The site on this bacterial response regulator poses a mixed chemical problem: leucine and isoleucine side chains on its helices lie among lysines and next to loops bearing aspartates and a histidine. A binder, here a nanobody, has to cover greasy surface without stranding the polar groups around it. All structures and binding effects described here are computed, not measured.

Target sequence: MKTILIISKLTKNVELMADFLQKQGYNTIKAYSYKDLDKILIDPHFDIAFLDIAGYDKNIWDYCKKLKLLNKPFYVLSSCNNPKIKEESLTRGAKGVIVKPIVIKEFLAIIQSLLR

Starting nanobody: QVQLVESGGGMVQPGGSLRLSCAASGFTVSDYDMSWVRRAPGKGPEWVSVITKNNGGTSYADSVEGRFTISRDNAKNTLYLQMNSLKPEDTALYYCARLRQSSSPSDRLYWGQGTQVTVSS

Predicted complex (target, then binder):
Amino acid sequence: MKTILIISKLTKNVELMADFLQKQGYNTIKAYSYKDLDKILIDPHFDIAFLDIAGYDKNIWDYCKKLKLLNKPFYVLSSCNNPKIKEESLTRGAKGVIVKPIVIKEFLAIIQSLLR
Amino acid sequence: QVQLVESGGGMVQPGGSLRLSCAASGFTVSDYDMSWVRRAPGKGPEWVSVITKNNGGTSYADSVEGRFTISRDNAKNTLYLQMNSLKPEDTALYYCARLRQSSSPSDRLYWGQGTQVTVSS
């Protein structure tokens, strides 16, 4: 059973995403703070990650580089189509960026692609 | 029983080189993602480099890219870290690690006891 890390400061959105993914047959790990991420990345128990960058400061990009170093595929979630966010995400090792709101079919296709 | 034994650490002047070795037993090195991790005085662990199972793709922390090279010798079941152009900031206890391949409970992270690298004038 594959495990998906969900990273976001928005608690309601994390819970909804986790509930959906669990119904699709995935385990989920939730991270809200840098402290949560630090604990998880010492001994990573996940296969792929989704990172909602809303509410984090510039230090979030260092965590993206850690995910890249550890060969953990991830996508960035963004509230707007901002070319600078896309450029930074790809430079820091993201496989892509999803502009919210998330379309369910697209989301599932991305998950399957990342787990390939 | 999985064991990882690091060696090759020591004292070296800035600009010098060292090669670390990690003798692995109880598993085949090429079946796992393998890593070097360092812990500098007063700091938390830093992932330095990863070499992927099978195909041997490599990745590095920004702080060491271009200076360090991770490799393995499958016949000797041994992981290496070639460290060139060493800086005082590279002073740390260096660990070899076998990374989890999945979230399965039977798949564990393992590390050795570490080998000390000291870079000073």

Every swap is in the nanobody, and target residues are identified as such. The first variant is V50F in CDR2, where Val50 rests against target Leu69. Binding drops sharply, per model. No reliable pose emerges, so the cause is uncertain, but the ring may lack room as this binder sits.

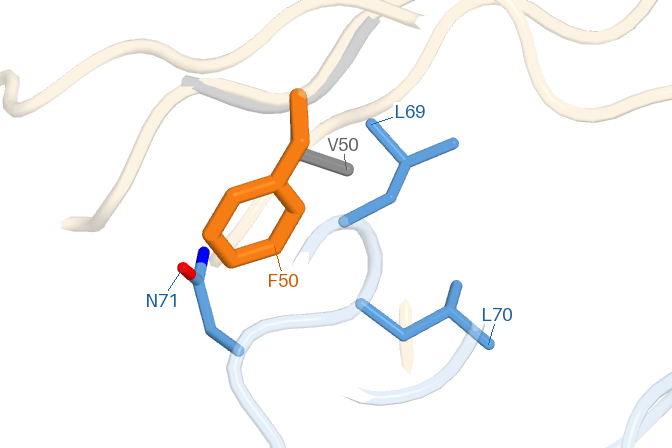
V50F overlaid on the earlier pose near target Leu69, Leu70 and Asn71, with the old side chain gray, the new one orange and target residues blue. The close-ups each come from a single predicted structure, whose polar contacts are dashed; the text counts only contacts that most of the models share.

R100Q and S103Y come together in CDR3. Arg100 forms a salt bridge with target Asp43 and both touches and hydrogen-bonds to target His45, while Ser103 hydrogen-bonds to the target's Met1 backbone and Thr3. With these swaps, binding would probably be badly compromised. The pose is unresolved, and either lost charge or added bulk could be responsible.

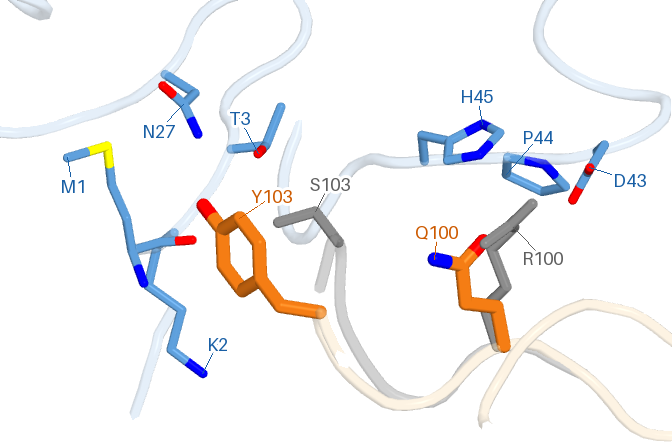
R100Q and S103Y overlaid on the earlier pose near target Met1, Thr3, Asp43 and His45.

S59K replaces a CDR2 serine that hydrogen-bonds to the backbone of target Leu69. Predicted affinity falls far below that of the running best, with no dependable pose. A long lysine probably cannot reproduce the hydroxyl's short-range bond.

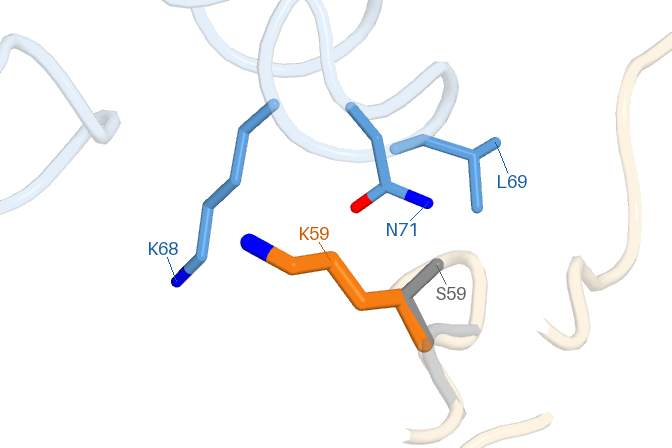
S59K overlaid on the earlier pose near target Lys68, Leu69 and Asn71.

S59R exchanges the same backbone-bonding serine for arginine. Binding drops, per model, and the complex is again ill defined. Positive charge near target Lys68 may be unwelcome.

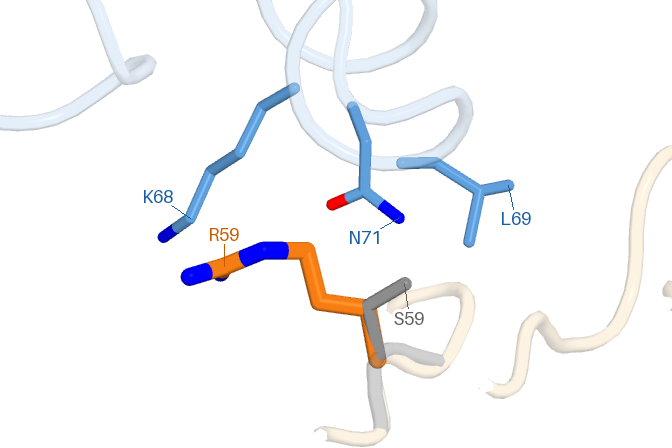
S59R overlaid on the earlier pose near target Lys68, Leu69 and Asn71.

R100G removes the side chain that engages target Asp43 and His45. Binding would probably suffer greatly. There is no trustworthy pose, but losing the salt bridge and loosening the loop are both plausible costs.

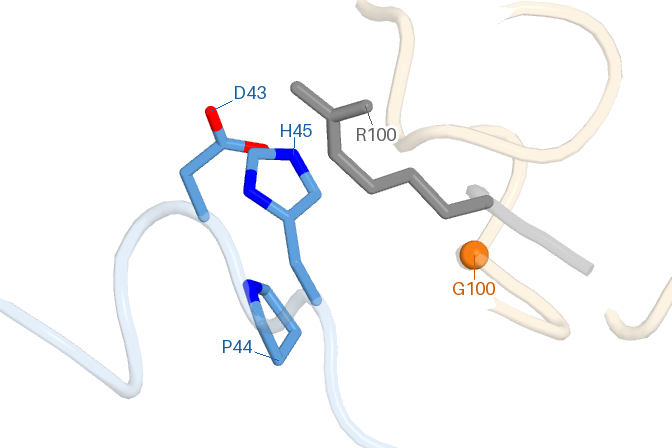
R100G with target Asp43, Pro44 and His45.

S59Y puts a phenol where serine meets the backbone of target Leu69. Computed affinity decreases steeply, and the binder cannot be placed with confidence. Tyrosine is uncharged, so size may be the problem it shares with lysine and arginine.

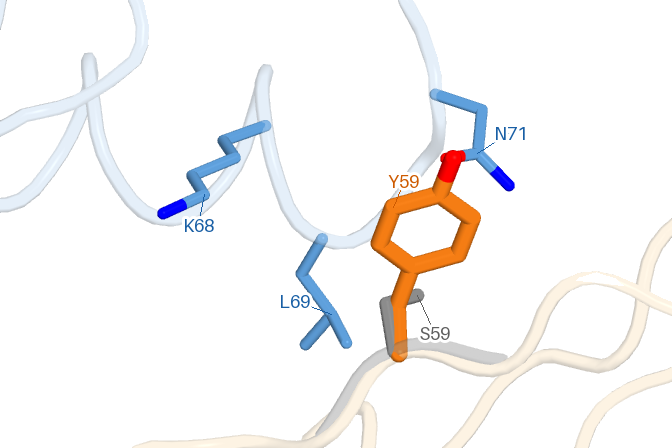
S59Y overlaid on the earlier pose near target Lys68, Leu69 and Asn71.

The next variant pairs D33N in CDR1 with S102T in CDR3. Asp33 has no consistent target contact, and Ser102 only grazes target Asp47. Binding rises, per model, and both swaps enter the running best.

The new contacts are faint: Asn33 brushes target Leu70, and Thr102 brushes target His45 and Asp47. The pose shifts, however. Framework Val37 now meets target Ile42, and Trp47 lies against target Leu41 and Lys66, giving up its hydrogen bond to the former's backbone and its contact with target Leu70. Val50 leaves target Leu69. This reseating may explain the gain, though neither swap can be credited alone.

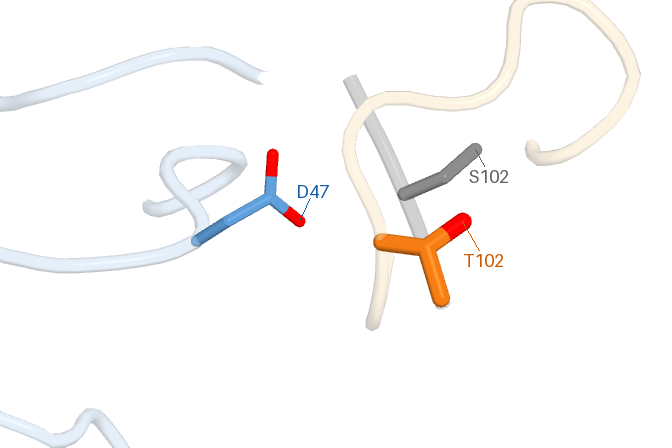
S102T with target Asp47.

R100N and S103N are made together. In the shifted pose, Arg100 still pairs with target Asp43 and leans on target His45, while Ser103 hydrogen-bonds to the target's Asp47 and its Met1 and His45 backbones. Binding would probably be severely weakened. Without a credible pose, disruption of this polar network is only a guess, and the two effects cannot be separated.

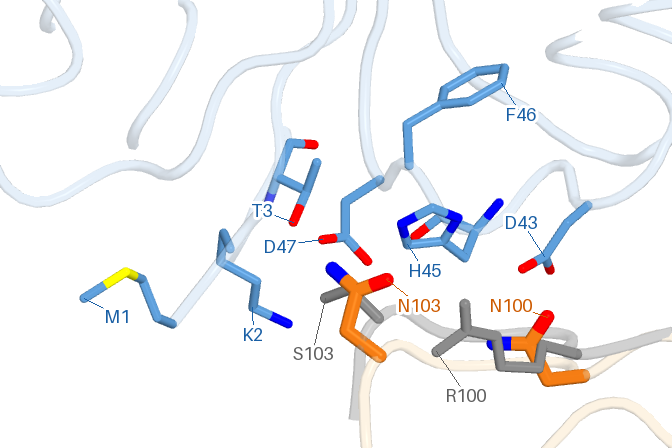
R100N and S103N overlaid on the earlier pose near target Met1, Asp43, His45 and Asp47.

R100S puts serine in place of the arginine spanning target Asp43 and His45. Expected affinity is much lower than for the running best, and no pose is convincing. A small hydroxyl presumably supplies neither the reach nor the charge.

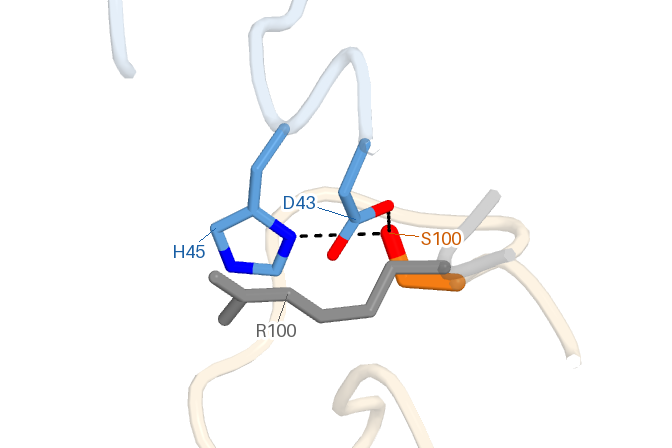
R100S with target Asp43 and His45.

V50F is now made on the design carrying D33N and S102T, where Val50 contacts target Leu70. Binding rises sharply, per model, and Phe50 joins the running best. Its ring lies against target Lys66, Leu69 and Leu70, and Ser59 gains a hydrogen bond to that lysine. Two leucines and a lysine's hydrocarbon stem make a suitable bed for an aromatic ring. The same swap fares very poorly in the starting design, so the intervening shift in pose probably makes room for it.

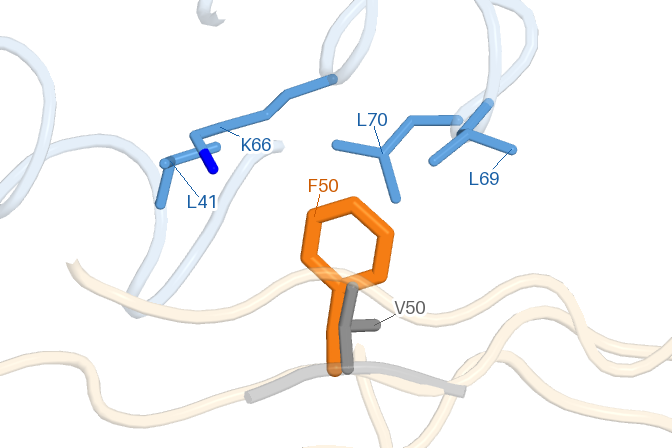
V50F with target Leu41, Lys66, Leu69 and Leu70.

F50W and R100N alter both the ring on that patch and the arginine paired with target Asp43. Binding would probably be heavily compromised. The binder adopts a different pose, in which Trp50 touches target Lys66 and Leu69 but no longer Leu70. Asn100 instead contacts target Leu70 and hydrogen-bonds to its backbone, while its own backbone bonds to target Asn71. These contacts apparently do not make up for the salt bridge, though tryptophan's share of the loss is unknown.

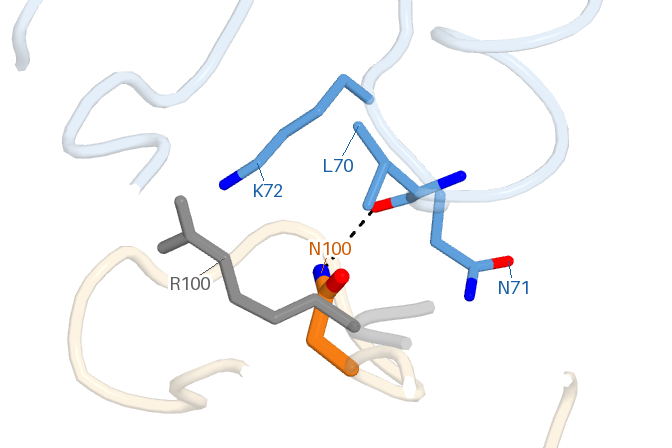
R100N with target Leu70, Asn71 and Lys72, with the old binder overlaid on the new pose.

R100K keeps the positive charge at the position facing target Asp43 and His45. Predicted affinity decreases greatly, with no settled pose. Charge alone seems insufficient: arginine's flat guanidinium can pair with a carboxylate while lying against a histidine ring, which lysine's amine mimics poorly.

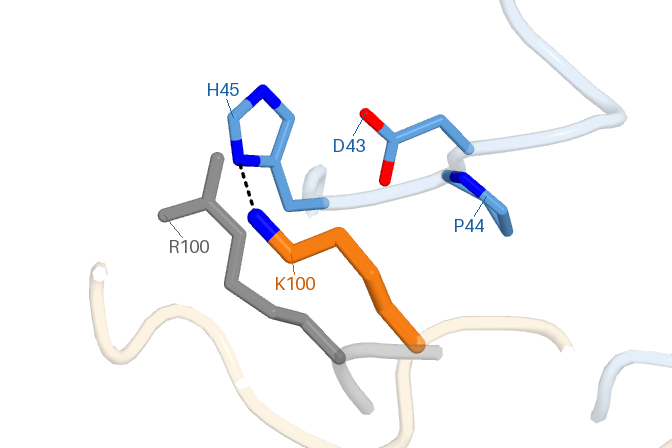
R100K with target Asp43, Pro44 and His45.

N33R lengthens the CDR1 residue that skims target Leu70. Binding drops steeply, per model, and the geometry is uncertain. Arginine may crowd the interface or be repelled by target Lys72.

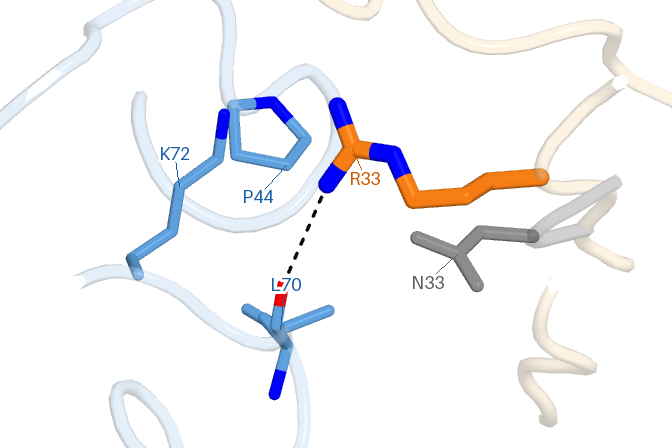
N33R with target Pro44, Leu70 and Lys72.

R100V offers a branched hydrophobe where arginine meets target Asp43 and His45. Binding would probably be much poorer. No clear pose results, but valine has no means of pairing with the aspartate, which likely matters.

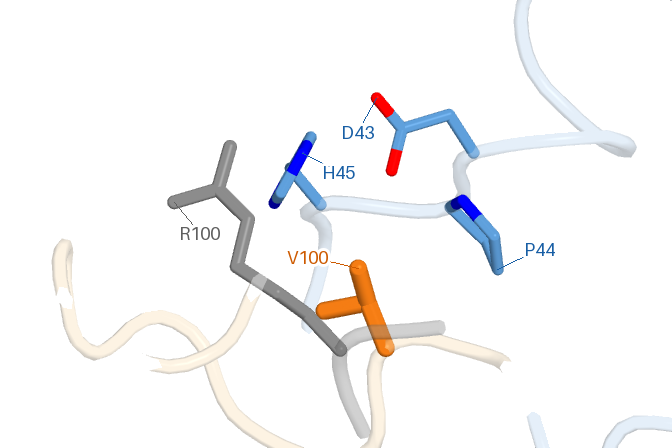
R100V with target Asp43, Pro44 and His45.

S103D replaces the serine bonded to the target's Asp47 and its Met1 and His45 backbones. Modelled affinity roughly matches the running best, which keeps Ser103. Asp103 hydrogen-bonds to target His45 but sits near the like charge of target Asp47, so gain and penalty may cancel.

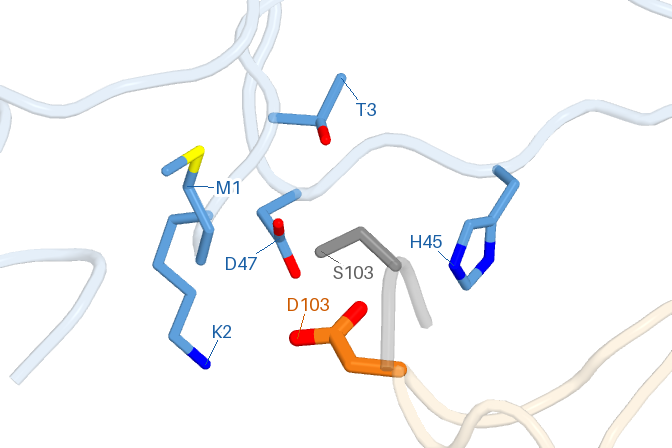
S103D with target Met1, Thr3, His45 and Asp47.

L109T changes a CDR3 leucine that presses against target Asp43. Binding rises, per model, and the swap is kept. Thr109 hydrogen-bonds to that aspartate, probably a better partner for a carboxylate than bare hydrocarbon. Asn33 settles onto target Leu70, Arg100 takes over from Leu99 against target Pro44, and the Ser103 backbone now bonds to the side chain of target His45 instead of its backbone.

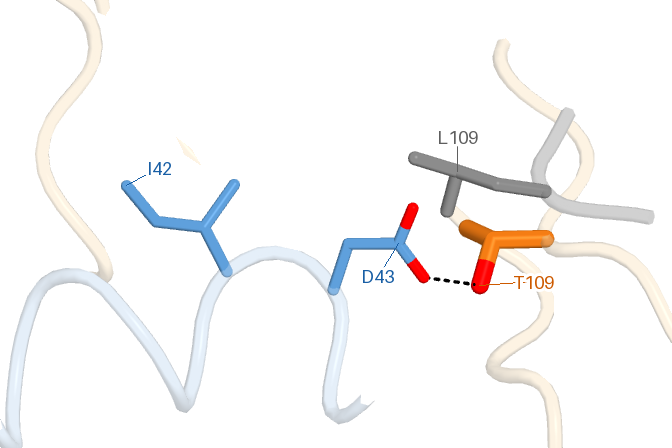
L109T with target Ile42 and Asp43.

The best design overall carries D33N, V50F, S102T and L109T, and is predicted to bind far better than the start, with a confidently modelled interface.

Final nanobody: QVQLVESGGGMVQPGGSLRLSCAASGFTVSDYNMSWVRRAPGKGPEWVSFITKNNGGTSYADSVEGRFTISRDNAKNTLYLQMNSLKPEDTALYYCARLRQTSSPSDRTYWGQGTQVTVSS

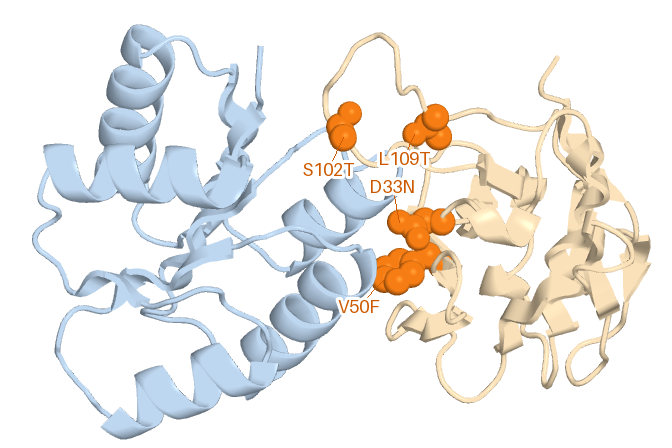
The final complex, with the target pale blue, the binder pale orange and side chains that differ from the start as orange spheres.

The predictions favor a binder that meets the helices with hydrophobic side chains. Phe50 covers target Lys66, Leu69 and Leu70, a benefit seen only with Asn33 and Thr102 present. Framework Val37, Pro45, Trp47 and Trp111 surround target Ile42, although no swap tests them. Position 59 does best as a small serine, which ends up hydrogen-bonded to target Lys66.

Against the loops, the predictions favor specific polar partners: Arg100 for target Asp43 and His45, Thr109 as a second partner for that aspartate, and Ser103 among target Met1, Thr3, His45 and Asp47, where aspartate is tolerated without gain. They argue against replacing Arg100, even with lysine, against long or bulky residues at 59, and against arginine at 33.